# Fitting an antibody to a DUF2470 protein

A surface that mixes acidic, basic and nonpolar side chains poses a matching problem: a binder must complement each patch without burying polar groups that have no partner. The site studied here, on a DUF2470 domain-containing protein from a Candidatus Kaiserbacteria bacterium, spread such a mixture over helices, strands and loops.

Target sequence: MEKAVLYKVKPGQWNTWKEWCTEINTTLREEAILTLEEEQVLHELALGFSLGDDQYVIGFMQGECLPANTAHEINQKHRNMREQCLEKIDYAETLYNIQR

Starting antibody Fv: VH: EVKLHQSGAELVNPGASVKISCKAPGYDITSFRIEWVKQRPGHGLEWIGEISPSYDTINYNEKFKDKATFTADTSSNTAYMQLSSLTSDDSAVYYCAKSQLEYWGQGTTVTVSS VL: DIELTQSPSSMYASLGERVTITCKASQDIEEYLNWFQQKPGKSPKTLIYHASRLQDGVPSRFSGSGSGQDYSLIISSLEFEDMGIYYCLQLGVYPSTFGGGTKLELK

All structures and outcomes below were computed by a predictive model, not measured, and real binding may differ. The prefixes H: and L: mark the antibody's heavy and light chains, each numbered sequentially from its first residue, and unprefixed residues belong to the target. Each variant carried one swap and was compared with the parent sequence, the best design up to that point.

## The binding loops of both chains

The swap L:D28T, in CDR-L1, was inferior to the starting design by the score. It replaced a carboxylate with a neutral, branched alcohol. Neither design had a reliable placement on the target, so no contact could account for the difference.

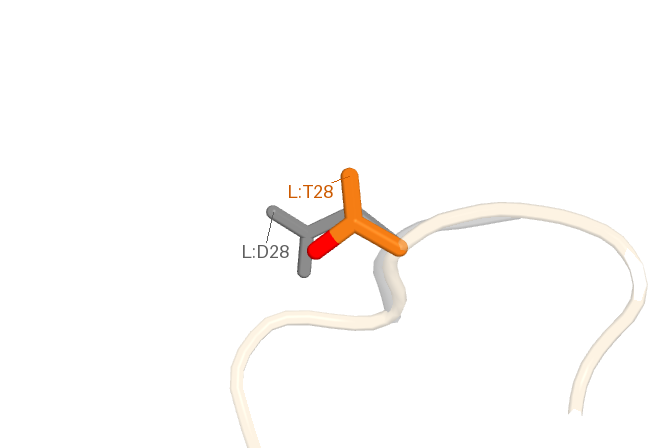
L:D28T is shown with the old binder overlaid on the new pose, the old side chain gray and the new one orange; target residues, blue in these close-ups, are too distant to appear. The close-ups each come from a single predicted structure, whose polar contacts are dashed; the description keeps to bonds found in a majority of the models.

In CDR-H2, H:T57N also proved inferior. A small hydroxyl-bearing side chain became an amide, but the docking remained uncertain and offered no structural explanation. The starting design stayed as the parent sequence.

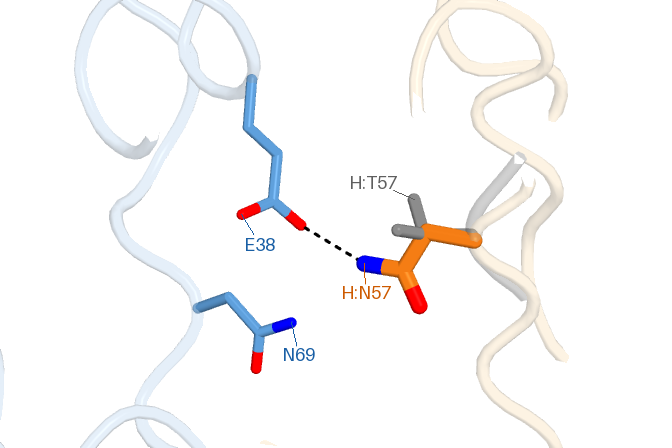
H:T57N is shown with target E38 and N69, the old binder overlaid on the new pose.

H:L101P, in CDR-H3, was superior by the score and was carried forward. The antibody now had a credible pose, although the proline itself made no consistent contact with the target. Proline restricts the backbone, so it may have helped by favoring a suitable loop shape.

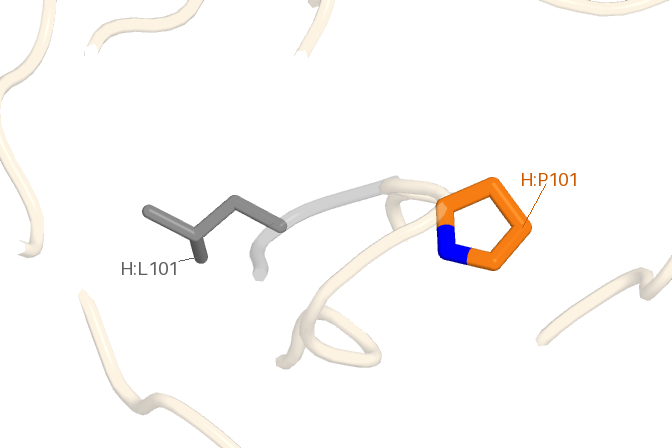
H:L101P is shown with the old binder overlaid on the new pose and no target residue near enough to draw.

The CDR-H2 swap H:S54K was superior as well and joined the parent sequence. Neither serine nor lysine held a steady target contact, so direct interactions did not explain the gain. One possibility was that a positive charge suited a loop facing the acidic E37 and E38.

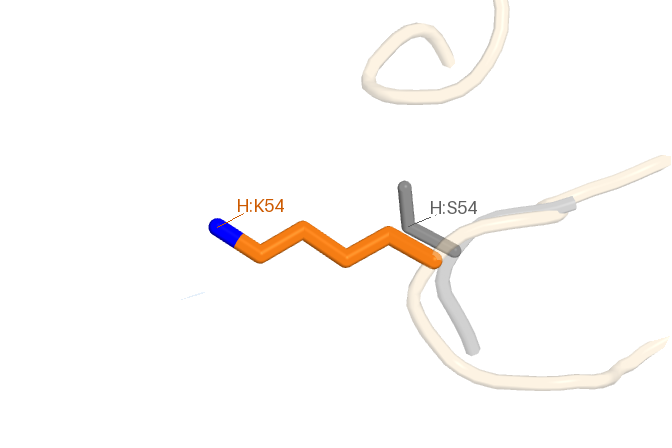
H:S54K is shown with no target residue within drawing range.

## CDR-H2 and its neighbor CDR-H1

H:Y55F was level with the parent sequence by the score and was not adopted. Phenylalanine lay against target E37 and E38 just as tyrosine had, and H:K54 gained a salt bridge to E37. The tyrosine hydroxyl appeared dispensable at this stage.

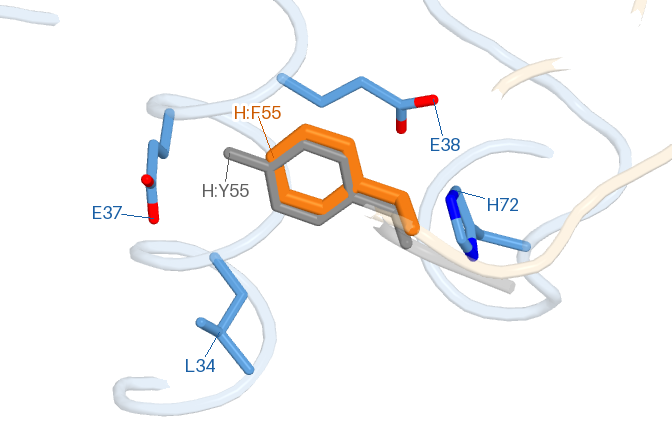
H:Y55F is shown with target L34, E37, E38 and H72.

At the same position, H:Y55L gave an inferior variant. Leucine still rested on E37 and E38, but the surrounding contacts shifted. H:S52 lost its hydrogen bond to E38, and H:T57 lost both its hydrogen bond to N69 and its packing on A71. H:R33 gained a hydrogen bond to the E38 backbone and contact with L66, while H:E50 came close to E38, bringing two negative charges together. Taken with the phenylalanine result, this suggested that a flat aromatic ring seated the loop in a way that a branched aliphatic group could not.

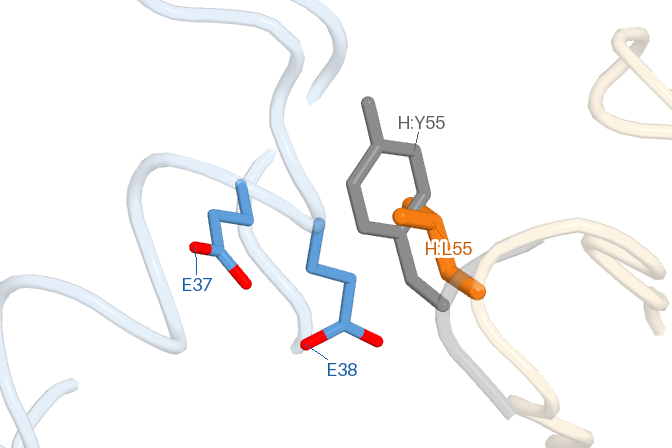
H:Y55L is shown with target E37 and E38, the old binder overlaid on the new pose.

Further along CDR-H2, H:N59V was inferior by the score. Asparagine had formed a hydrogen bond with target N69, whereas valine, with no polar side-chain atoms, only grazed N69 and A71. The same H:S52 and H:T57 contacts disappeared as in the preceding variant. These polar interactions seemed to work as a network, in which disturbing one member loosened others.

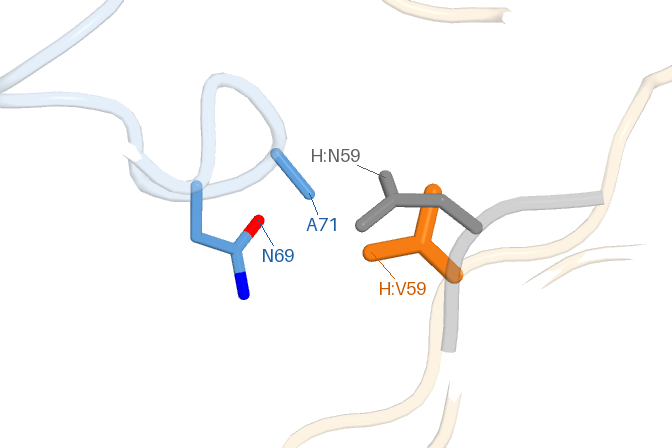
H:N59V is shown with target N69 and A71.

The CDR-H1 swap H:I34V left the score essentially unchanged, and isoleucine was retained. Neither residue engaged the target steadily, consistent with a position that tolerated the loss of one carbon.

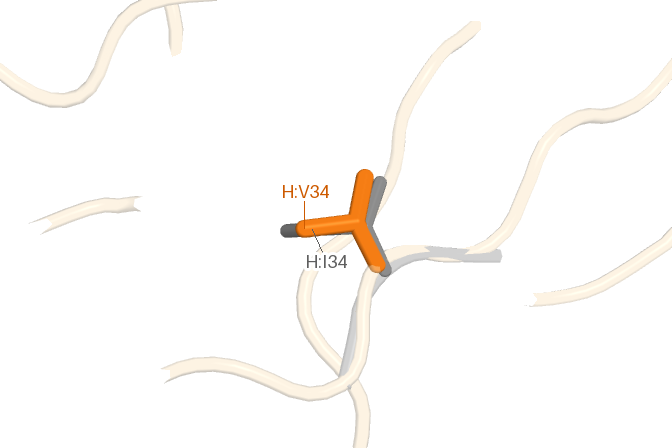
H:I34V is shown without target residues, none being close enough.

## The light chain and the target strands

L:R53D, in CDR-L2, was inferior to the parent sequence. Arginine had lain against target M1, which the short aspartate scarcely reached. The swap also reversed the charge near target E2, so either lost packing or repulsion could have been responsible.

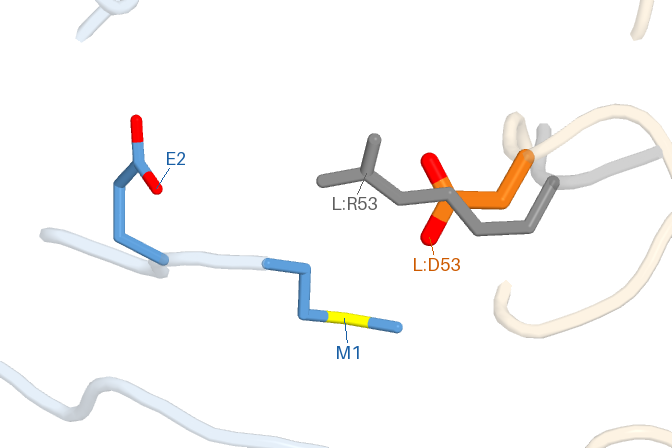
L:R53D is shown with target M1 and E2.

With L:R53T, the score was about equal to that of the parent sequence, which kept its arginine. Threonine also made only slight contact with M1, and L:E30 gained a salt bridge to K88. Since both replacements gave up most of the M1 packing, the negative charge was the likelier fault of aspartate, although the new salt bridge may have offset a loss here.

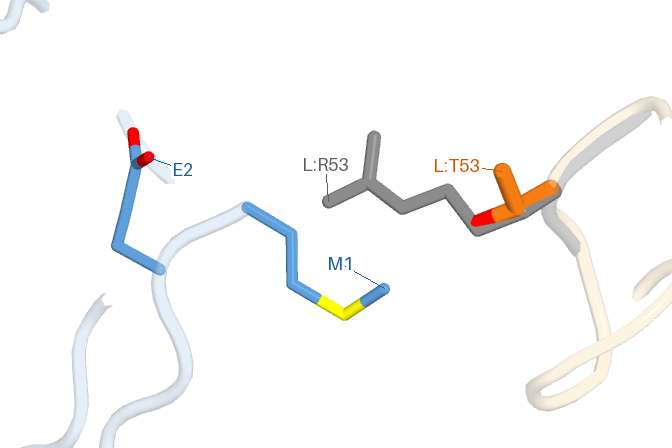
L:R53T is shown with target M1 and E2.

In CDR-L1, L:E31V produced an inferior variant. Glutamate had packed against target Y91, while valine merely brushed K3. The neighbors rearranged: L:D28 gained packing on K88 and a hydrogen bond to Y91, and L:E30 traded its backbone hydrogen bond to K3 for a salt bridge with that residue. L:H50 lost its contact with K3. The new interactions evidently did not compensate, suggesting that a long, acidic side chain fitted better between the target's lysine and tyrosine.

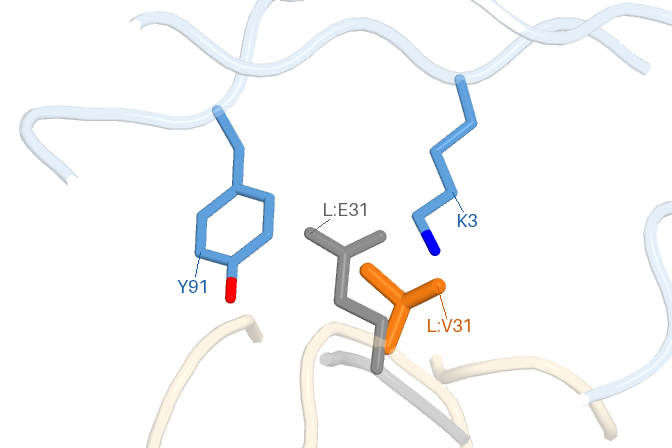
L:E31V is shown with target K3 and Y91.

## The heavy chain around target L66 and P67

The CDR-H3 swap H:Q100G was superior by the score and entered the parent sequence. Glutamine had packed on L66. Glycine gave that up, but its backbone formed a hydrogen bond to Q40, and the framework residue L:Y49 gained one to E64. Removing the side chain probably allowed a closer approach or a new backbone conformation. A residue that touches the target can still stand in the way of a better fit.

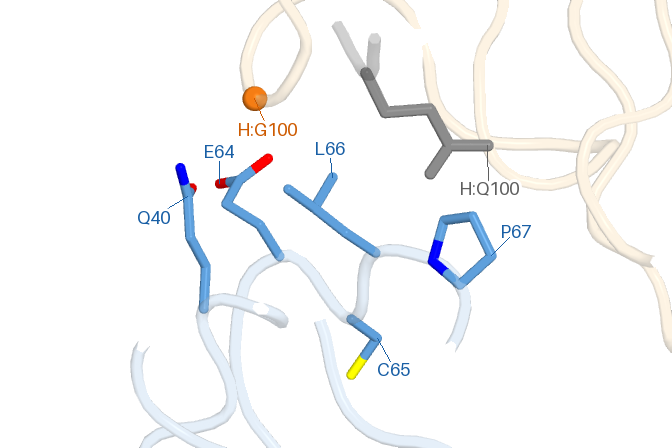
H:Q100G is shown with target Q40, E64, C65, L66 and P67.

H:R33L, in CDR-H1, was inferior by a wide margin. Arginine had lain against E38 and donated a hydrogen bond to the P67 backbone, whereas leucine kept no stable contact. Hydrogen bonds were also lost from H:G100 to Q40, from L:Y49 to E64 and from the L:G92 backbone to R79, with only new packing of L:Y94 on T70 in return. Arginine's reach, hydrogen-bond donors and positive charge beside an acidic helix apparently helped to position both chains.

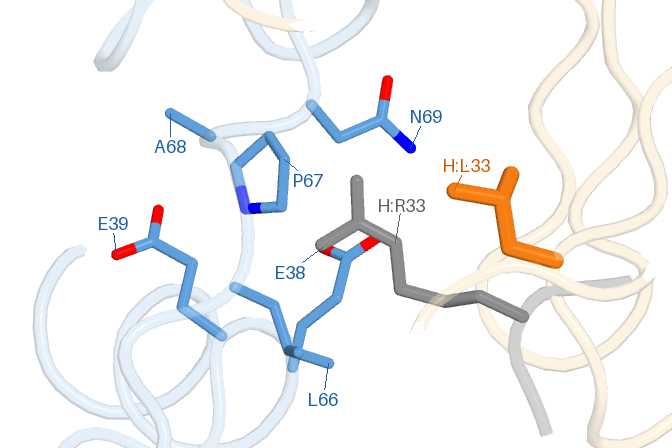
H:R33L is shown with target E38, E39, L66, P67, A68 and N69.

Back in CDR-H3, H:S99M gave a superior variant, which became the parent sequence. Serine had hardly reached L66, but the longer methionine packed on P67, and L:L91 now did so too. In CDR-H2, H:K54 formed a salt bridge with E37 and H:Y55 a hydrogen bond to it. A flexible nonpolar side chain plausibly filled space beside the proline ring and settled the wider interface.

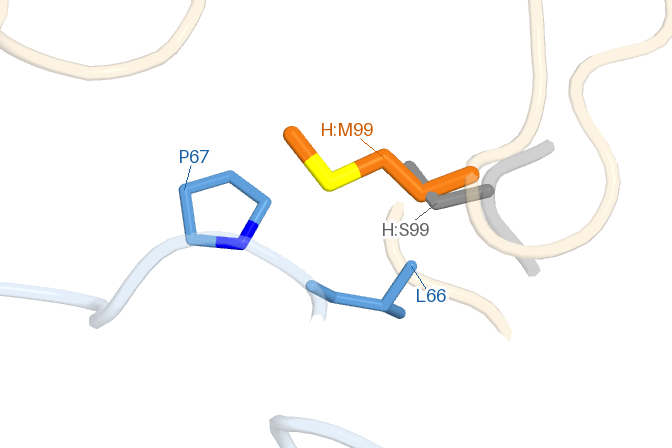
H:S99M is shown with target L66 and P67.

## CDR-L1 and target K88

The swap L:D28S was far inferior by the score and was rejected. Aspartate had formed a salt bridge with K88, while serine made no lasting contact. The bonds from H:K54 and H:Y55 to E37 vanished too, suggesting that this charge pair helped hold the whole antibody in its orientation. Both neutral replacements tried here were thus inferior, though the earlier threonine had no dependable pose to interpret.

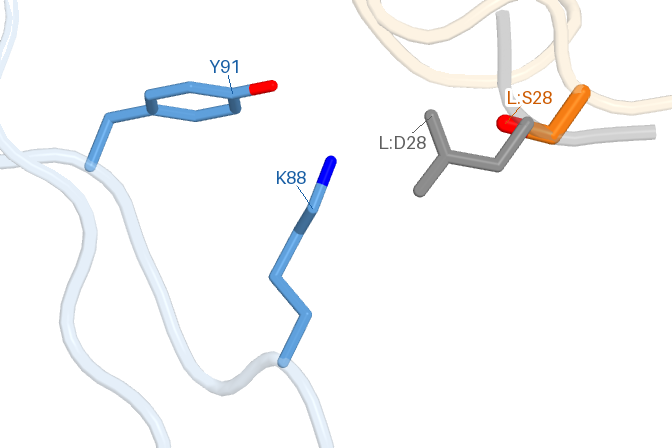
L:D28S is shown with target K88 and Y91.

## What the predictions favored at this site

The best design combined H:L101P, H:S54K, H:Q100G and H:S99M. It was far superior to the start by the score, and its interface was predicted with confidence.

Final antibody Fv: VH: EVKLHQSGAELVNPGASVKISCKAPGYDITSFRIEWVKQRPGHGLEWIGEISPKYDTINYNEKFKDKATFTADTSSNTAYMQLSSLTSDDSAVYYCAKMGPEYWGQGTTVTVSS VL: DIELTQSPSSMYASLGERVTITCKASQDIEEYLNWFQQKPGKSPKTLIYHASRLQDGVPSRFSGSGSGQDYSLIISSLEFEDMGIYYCLQLGVYPSTFGGGTKLELK

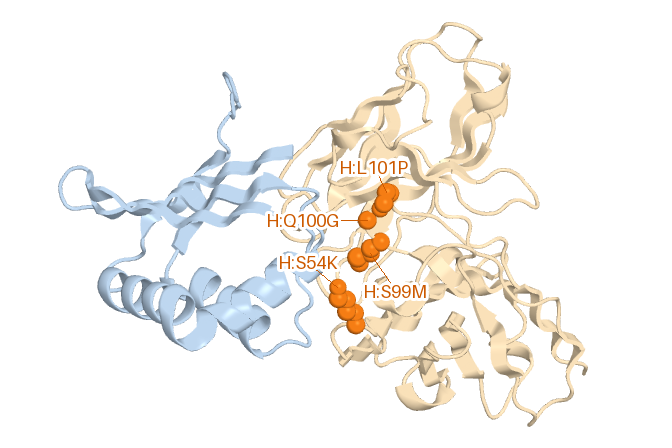
The final complex is shown with the target in pale blue, the binder in pale orange and the side chains that differ from the start as orange spheres.

The predictions favored charge matched patch by patch. Around the acidic E37 and E38, that meant arginine at H:33, which also reached the P67 backbone, lysine at H:54 and an aromatic ring at H:55. On the basic side it meant carboxylates: L:D28 paired with K88, and L:E31 with K3 while also contacting Y91. L:E30 paired with R82 in the final model, but was never varied.

Between these patches, the models favored methionine at H:99, covering P67 together with L:Y32 and L:L91. Beside it they preferred glycine at H:100, whose backbone bonded to Q40, and proline at H:101, probably for loop shape. Small polar side chains at H:52, H:57 and H:59 supplied hydrogen bonds to E38 and N69.

H:I34 and L:R53 each tolerated a smaller neutral residue. The changes to avoid, by these predictions, were an acid at L:53, an aliphatic replacement for the ring at H:55, nonpolar substitutes at H:59 or L:31 and, above all, loss of the arginine at H:33 or the aspartate at L:28.